# Reshaping a minibinder against NADPH-dependent 7-cyano-7-deazaguanine reductase

The starting design was a 75-residue minibinder against NADPH-dependent 7-cyano-7-deazaguanine reductase from Pseudomonadota. Every structure and binding outcome here was computed, and none was measured.

Target sequence: MIDNSNLQLGQSADIPATPEEARLDRVPNPHSAGEYVARFTCPEFTSICPVTGQPDFAILVIDYVPGQWLVESKSLKLYLTSFRNHGAFHEDCTVAIGKRLAELLEPVYMRIGGYWYPRGGIPIDVFWQTGEMPKNIWLPDQGVAPYRAR

Starting binder: GEDEYYLEYFEYYAETHYELIDELDDDYYNGDDGMTEEEYEELKSIYDKTFDAMKEFILEELADNEEYRERVRSY

Predicted structure:
Amino acid sequence: MIDNSNLQLGQSADIPATPEEARLDRVPNPHSAGEYVARFTCPEFTSICPVTGQPDFAILVIDYVPGQWLVESKSLKLYLTSFRNHGAFHEDCTVAIGKRLAELLEPVYMRIGGYWYPRGGIPIDVFWQTGEMPKNIWLPDQGVAPYRAR
Amino acid sequence: GEDEYYLEYFEYYAETHYELIDELDDDYYNGDDGMTEEEYEELKSIYDKTFDAMKEFILEELADNEEYRERVRSY
Repeated sequence: MIDNSNLQLGQSADIPATPEEARLDRVPNPHSAGEYVARFTCPEFTSICPVTGQPDFAILVIDYVPGQWLVESKSLKLYLTSFRNHGAFHEDCTVAIGKRLAELLEPVYMRIGGYWYPRGGIPIDVFWQTGEMPKNIWLPDQGVAPYRAR
Repeated sequence: GEDEYYLEYFEYYAETHYELIDELDDDYYNGDDGMTEEEYEELKSIYDKTFDAMKEFILEELADNEEYRERVRSY
């Protein structure tokens, strides 16, 4: 049976249960492609380890040089929140987020830094980018303080 | 040291957590974006549960530093 009631589509079931179920939206860039850098910082990023069921925590910093599209910020927030229900290992999470955003936005350039809290040992930072940084763009440091316990 | 690193990260996380809660409350109580009570409660629960998990994690890492533990508990 097919339910065509559009009035039910925006109800309580819209919170994505997993990152795969999350909808990411894009909006037109009002400026020329390649003109500037946009940054999102998510200091409260939280994912669930698929092996232990325990949460892992990170600061994510996403920089991109837009082409035609900007990411819609509410959809990005919900997408990042969805990792609190279903996560991956540190490298998989950081890189998967970067790749999905790059596929959606088709940016001139994108990079993501994942700065993971150490859990009983060595800190892990994960960095991914789409290619070479444009030469005429000022791209600020991501500003995450280095782990200093070691 | 290591204790200061964990405290600094926790406080940044916590400040952002409360900004998320304030934004969520504003969207639900004062906004017109169509958030249902179920969506509000589900998001709030997700945020609160994971913040509690963050507190627990940090308190374990600060096991020998009662001053910093009290600061974490104050959030």

Two binder helices formed most of the interface. On helix 1, Y5 rested on target Y147, while Y9, Y12, Y13 and T16 covered target P43, E44, F57, I59 and Y117. Binder E23 and loop residue D33 made salt bridges with target K77 and K74. Helix 2 ran from target I15 and L78, past R84, to F57 and Y117.

Each variant was compared with its parent, the best design up to that point. Mutations always refer to the binder.

## 1. Y5I/F10L/Y12L/E39L

Modelling placed Y5I/F10L/Y12L/E39L far below the parent, with no reliable pose. E39L removed a negative charge near target D14, but two interface rings were lost alongside it: Y5 on target Y147, and Y12 on target P43 and I59. Any benefit from relieving repulsion may have been swamped.

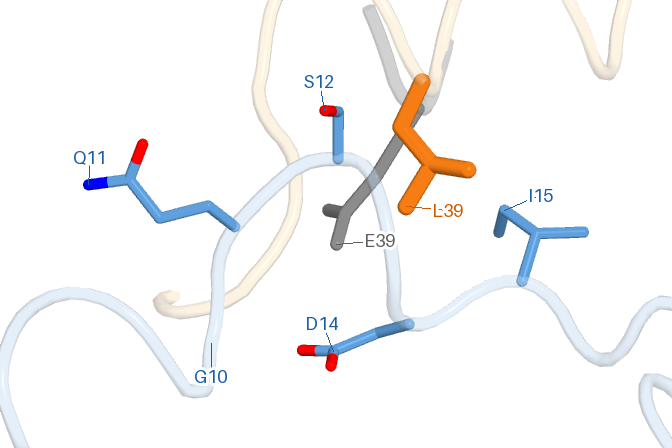
E39L overlaid on the parent's pose near target D14 and I15, with the old side chain gray, the new one orange and target residues blue. The close-ups each come from a single predicted structure, whose polar contacts are dashed; the text follows the consensus of the predictions, so the two can differ.

## 2. Y12R/E23Y/Y47F

Y12R/E23Y/Y47F brought a large loss of predicted affinity, and its placement was uncertain. Arginine put a charge where Y12 had covered nonpolar target P43 and I59, and tyrosine could not replace E23's salt bridge to target K77. Either may have cost more than removing Y47's hydroxyl.

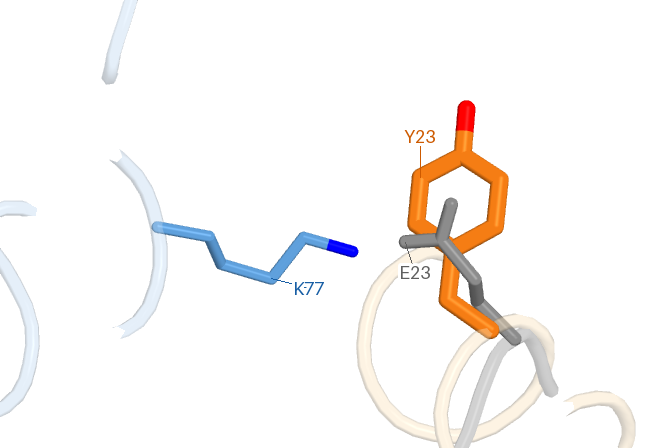
E23Y overlaid on the parent's pose beside target K77.

## 3. Y12W/E23Q/E42M/Y47R

Engineered into the parent, Y12W/E23Q/E42M/Y47R loosened predicted binding. In a shifted pose, W12 kept target I59 but lost P43, neutral Q23 dropped the salt bridge, and R47 no longer rested on target T81. M42 still covered target I15, but overall the fit appeared poorer.

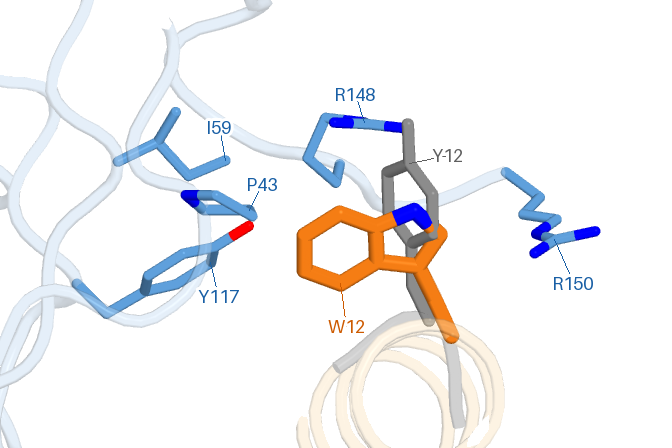
Y12W near target P43 and I59, with the old binder overlaid on the new pose.

## 4. E2K/Y6A/E23D/L43R

The prediction put E2K/Y6A/E23D/L43R below the parent. D23 still paired with target K77, while R43 brought a charge against hydrophobic target I15 and L78, a plausible penalty. The binder moved, and Y13 and T50 lost their hydrogen bonds to target T46 and R84.

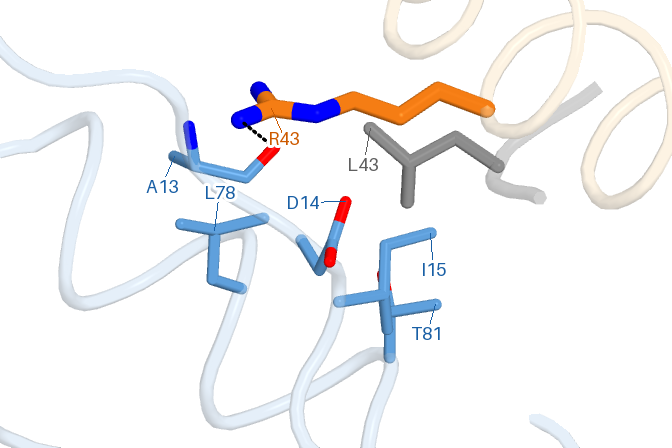
L43R beside target I15, L78 and T81.

## 5. E38S/E42L/F57A/E61L

Predicted affinity fell steeply with E38S/E42L/F57A/E61L, and no dependable pose emerged. Binder F57 had lain against target F57, Y117 and R119, a surface that alanine is too small to cover. That was the likeliest cause, although three glutamates changed too.

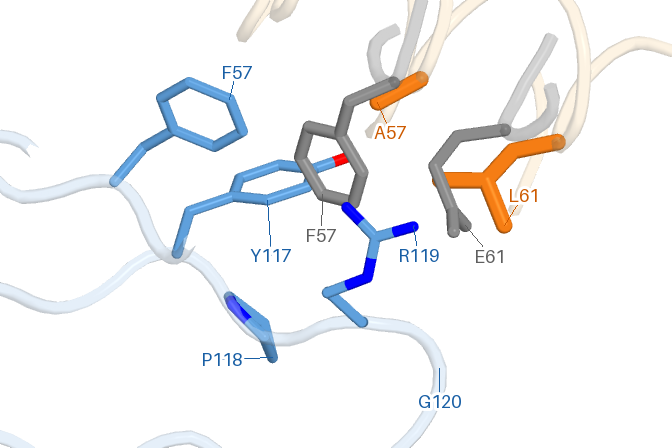
F57A and E61L near target F57, Y117, R119 and G120.

## 6. Y13L/E23R/E42R/E61Q

Introducing Y13L/E23R/E42R/E61Q greatly weakened predicted binding and left the pose unresolved. Leucine lacked the hydroxyl that Y13 had offered target T46, while R23 put a positive charge where glutamate had paired with target K77. Both changes plausibly hurt.

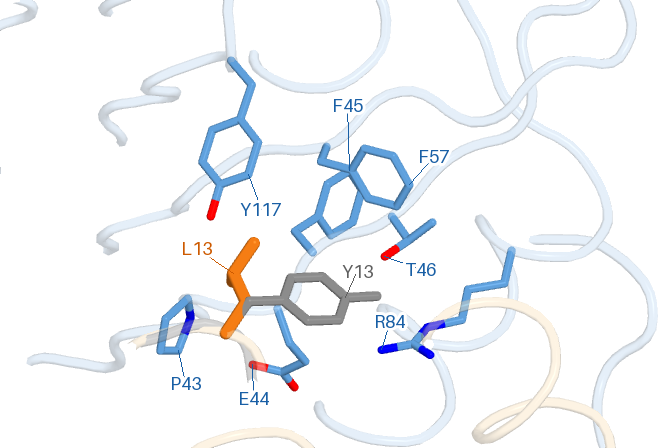
Y13L overlaid on the parent's pose near target E44, T46 and F57.

## 7. Y5R/L20V/Y47K/T50R

Y5R/L20V/Y47K/T50R ranked below the parent in the calculations. K47 formed a salt bridge with target E44, and R50 hydrogen-bonded to target N85 and the R84 backbone. However, R5 left target Y147, and in the shifted pose Y9, Y12 and Y13 each lost an interaction. The new polar contacts apparently did not compensate.

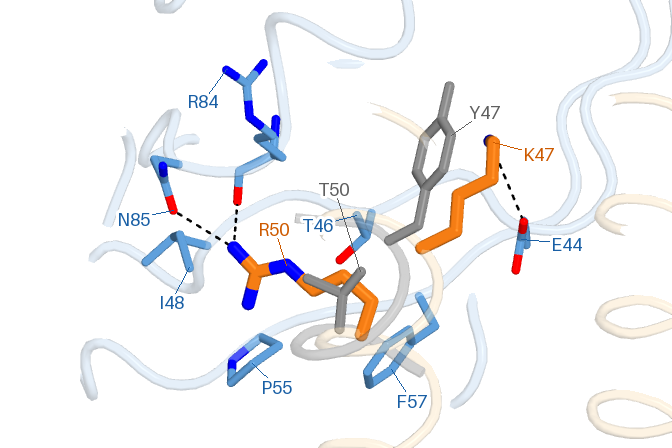
T50R and Y47K near target E44, T46, R84 and N85.

## 8. L43I/M54Q

L43I/M54Q produced a large drop in predicted affinity, with no trustworthy pose. L43 had fitted against target I15 and L78, and M54 against target F57. Isoleucine branches closer to the backbone and glutamine is polar, so either might have spoiled a hydrophobic contact.

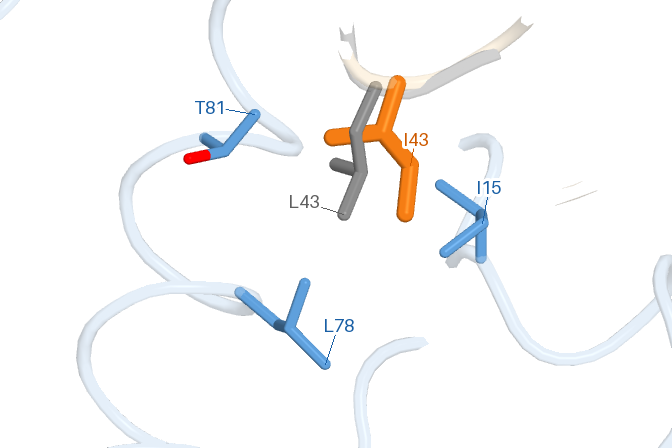
L43I overlaid on the parent's pose beside target I15, L78 and T81.

## 9. Y5L/Y9I/E38V/A53V

Built into the parent, Y5L/Y9I/E38V/A53V loosened modelled binding considerably. L5 retained target Y147, V38 reached target D14, and V53 met target P55 and F57. But I9 exchanged target I59 for P118, and Y12 and T16 left target P43. Helix 1 seemed to have lost its seating.

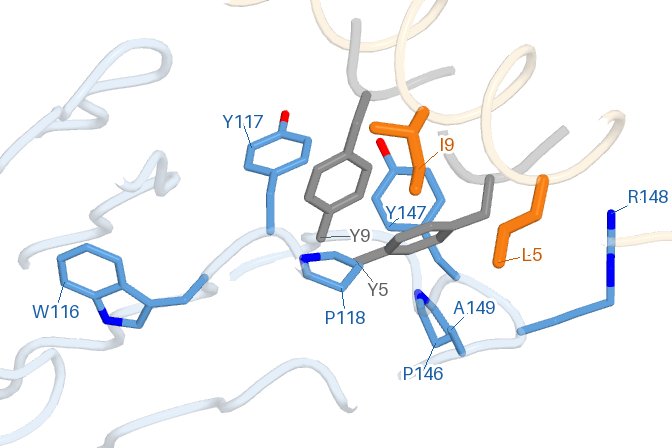
Y9I and Y5L near target Y117, P118 and Y147.

## 10. Y9A/Y13L/E23D/D27N

Modelling put Y9A/Y13L/E23D/D27N behind the parent. A9 lost target I59, and L13 lost target F57 and the hydrogen bond to T46. As the pose moved, the salt bridges from binder positions 23 and 33 also disappeared. The smaller side chains probably anchored helix 1 less well.

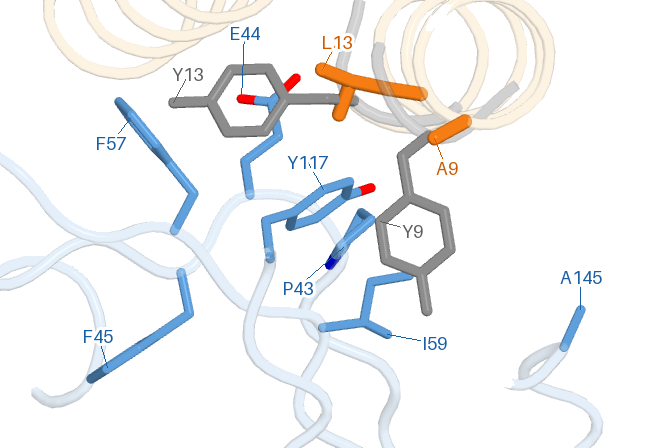
Y13L and Y9A near target E44, F57, I59 and Y117.

## 11. Y9R/T50S/A53W/M54F

Y9R/T50S/A53W/M54F gained predicted affinity and became the parent. R9 preserved the packing on target I59 and Y117 while adding hydrogen bonds to Y117 and the A145 backbone. Arginine suits such a site because its long hydrocarbon stem ends in hydrogen-bond donors.

Where A53 had only grazed the surface, W53 spread over target T46, I48, P55 and F57. S50 kept the bond to target R84, and F54 added contact with target Y117. Y13 lost its bond to target T46, so that bond was not indispensable. No mutation could be credited individually.

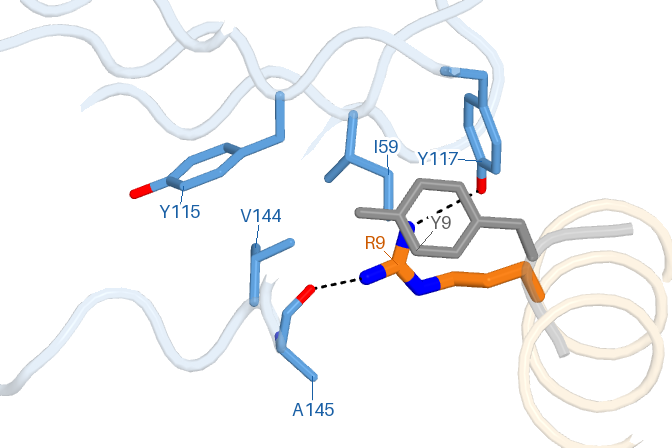
Y9R among target I59, Y115, Y117 and A145.

## 12. Y12W/Y13F/L43F

Adding Y12W/Y13F/L43F sharply weakened predicted binding. W12 touched target T41 and I59 as well as P43, F13 stayed on target E44, and F43 stayed on target I15 and L78. These preserved contacts did not explain the decline.

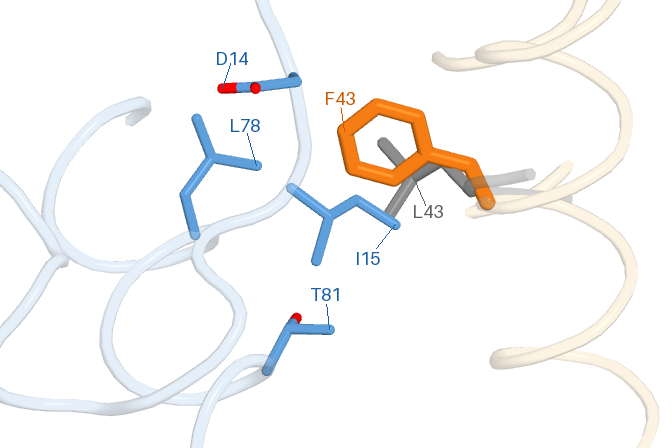
L43F beside target I15, L78 and T81.

## 13. T16G/K49R

The calculations placed T16G/K49R above the parent, and it was carried forward. G16 gave up most of threonine's contact with target P43 and E44, while R49 only brushed target N85. Elsewhere, Y13 regained its hydrogen bond to target T46, and S50 packed against that same residue. Removing a side chain may have let the helices settle, though the two mutations were never separated.

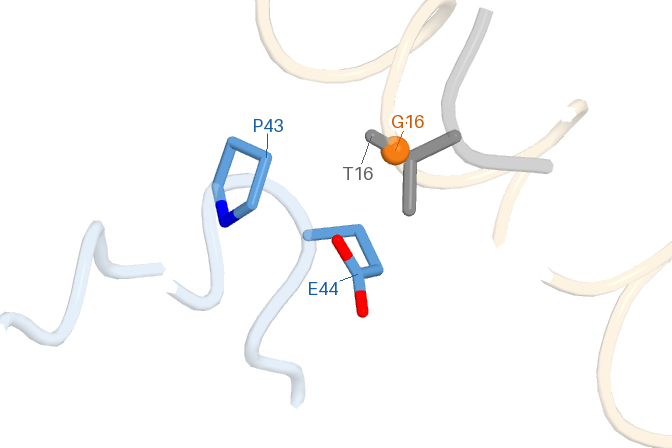
T16G opposite target P43 and E44.

## 14. Y13M/D27W/W53V

Y13M/D27W/W53V caused a large loss of predicted affinity. M13 could not keep the hydrogen bond to target T46, and W27 replaced a salt bridge to target K74 with packing. V53 held target F57 but uncovered I48 and P55. A new salt bridge from R9 to target D125 evidently fell short of offsetting this.

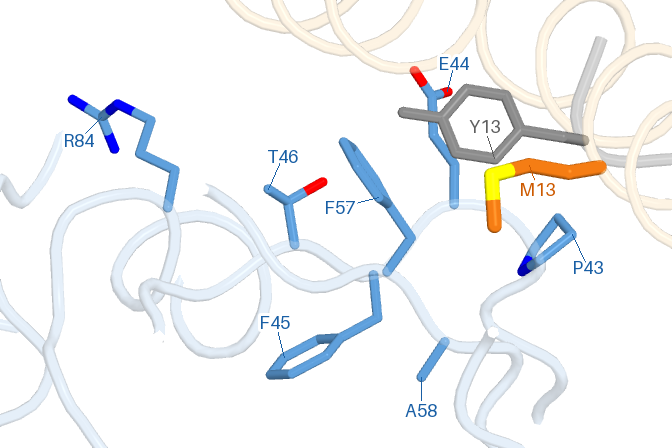
Y13M near target P43, E44, T46 and A58.

## 15. E2Y/R9M/S50Q

Engineered into the parent, E2Y/R9M/S50Q loosened predicted binding. Each mutation removed a hydrogen bond: E2's to target Y147, R9's to the target A145 backbone, and S50's to target R84. M9 still packed on target I59 and Y117, suggesting that arginine offered more than its stem.

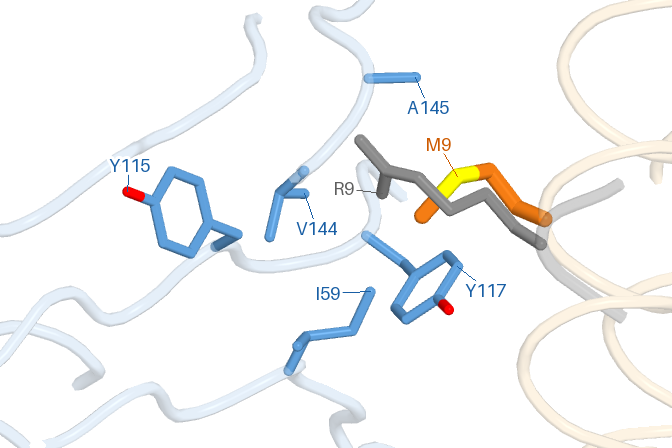
R9M among target I59, Y117 and A145.

## 16. E2Q/Y13W/W53R/F54R

Modelling ranked E2Q/Y13W/W53R/F54R far below the parent. R53 kept only target I48, while R54 hydrogen-bonded to target T46 and nearby backbone. Q2 left target Y147, W13 left target E44, and the shifted pose pulled R9 from target I59 and A145. Two charges probably suited this largely nonpolar patch poorly.

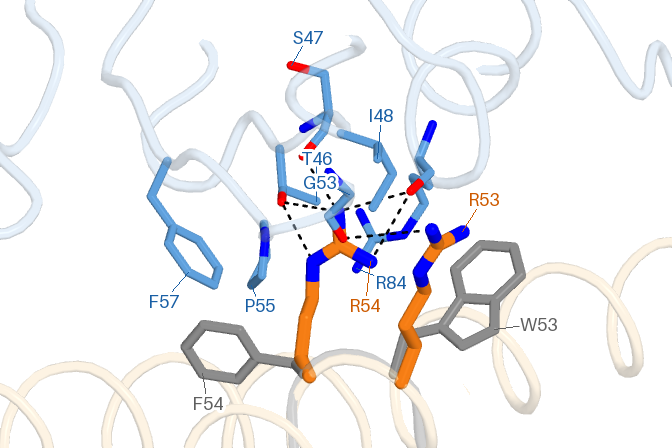
F54R and W53R near target T46, I48, P55 and F57, with the old binder overlaid on the new pose.

## 17. Y5W/F10A/F54M

Y5W/F10A/F54M raised predicted affinity and became the parent. Y5 had packed only on target Y147, whereas W5 covered target P118, P146, Y147 and R148 and hydrogen-bonded to the P146 backbone. Tryptophan's broad ring and NH group made it the likeliest contributor, though it was not tested alone.

A10 replaced a ring with no stable target contact, and the restored M54 kept target F57. R9 and R49 also gained hydrogen bonds, to the target Y115 backbone and target N85 respectively.

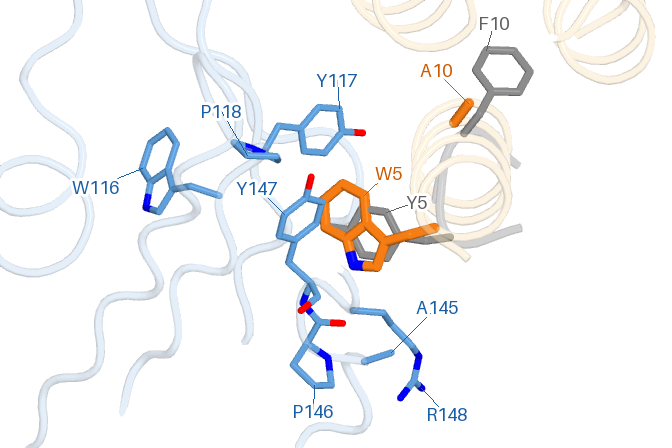
Y5W and F10A near target Y117, P118, P146 and Y147.

## 18. R9K/Y13W

Introducing R9K/Y13W greatly weakened predicted binding, leaving no credible pose. Lysine kept the charge but lacked the branched tip with which arginine could bridge the target Y115 and A145 backbones. W13 added bulk and removed the hydroxyl bonded to target T46. Either could have been responsible.

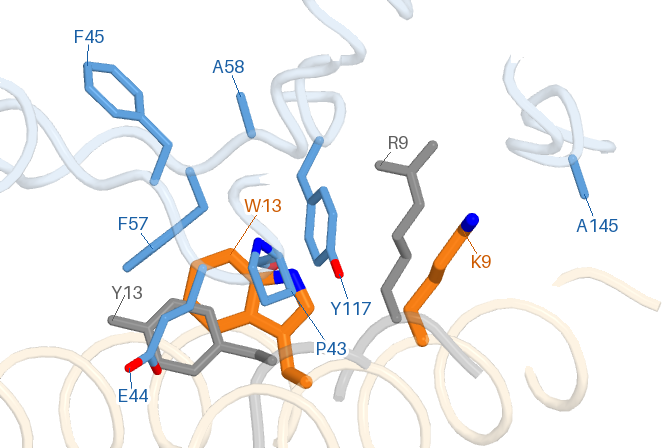
Y13W and R9K near target E44, F57, Y117 and A145.

## 19. E2V/E42W

The prediction put E2V/E42W far below the parent, with no settled pose. Valine could not reproduce E2's hydrogen bond to target Y147, and tryptophan may have been too bulky where E42 had rested on target I15.

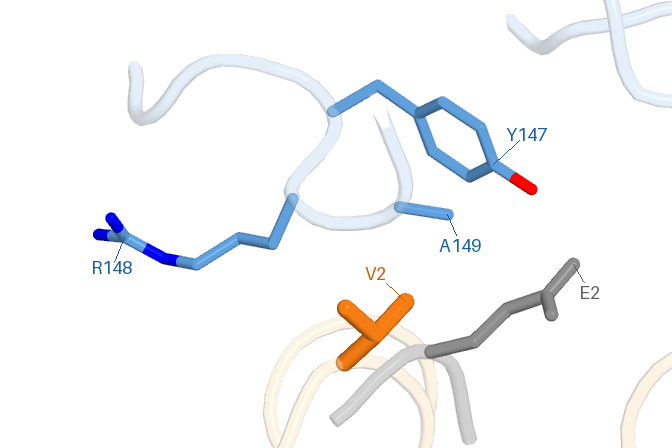
E2V overlaid on the parent's pose near target Y147, R148 and A149.

## The final design

Variant 17 was the best overall, with a confidently modelled interface and far better predicted binding than the start. It carried Y5W/Y9R/F10A/T16G/K49R/T50S/A53W, with position 54 back to methionine.

Final binder: GEDEWYLERAEYYAEGHYELIDELDDDYYNGDDGMTEEEYEELKSIYDRSFDWMKEFILEELADNEEYRERVRSY

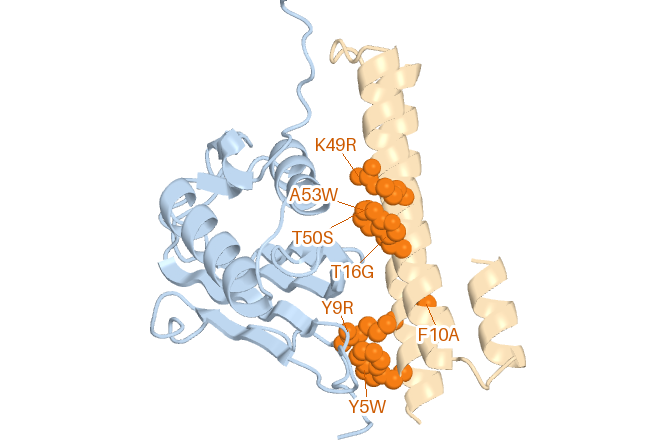
The final complex, with the target pale blue, the binder pale orange and side chains that differ from the start as orange spheres.

## What the target wants from a binder

Because mutations came in groups, these preferences are inferences. On helix 1, the predictions favored tryptophan at binder position 5 against the target P146–R148 loop, with E2 bonding to target Y147. They favored arginine at 9, combining packing on target I59 and Y117 with backbone hydrogen bonds. Tyrosines at 12 and 13 suited target P43, E44 and T46, and glycine was accommodated at 16. Acidic binder residues at 23, 27 and 33 complemented target K74 and K77.

On helix 2, the predictions favored leucine at 43 against target I15 and L78, tyrosine at 47 on target T81, and arginine at 49 and serine at 50 for target N85 and R84. Tryptophan at 53, methionine or phenylalanine at 54, and phenylalanine at 57 supplied hydrophobic cover around target P55, F57 and Y117.

The predictions argued against replacing binder Y12, Y13 or L43, even with similar residues, against removing the acids facing the target lysines, and against small or polar side chains at 53, 54 and 57. New contacts were often not enough when a variant gave up existing ones or shifted the pose.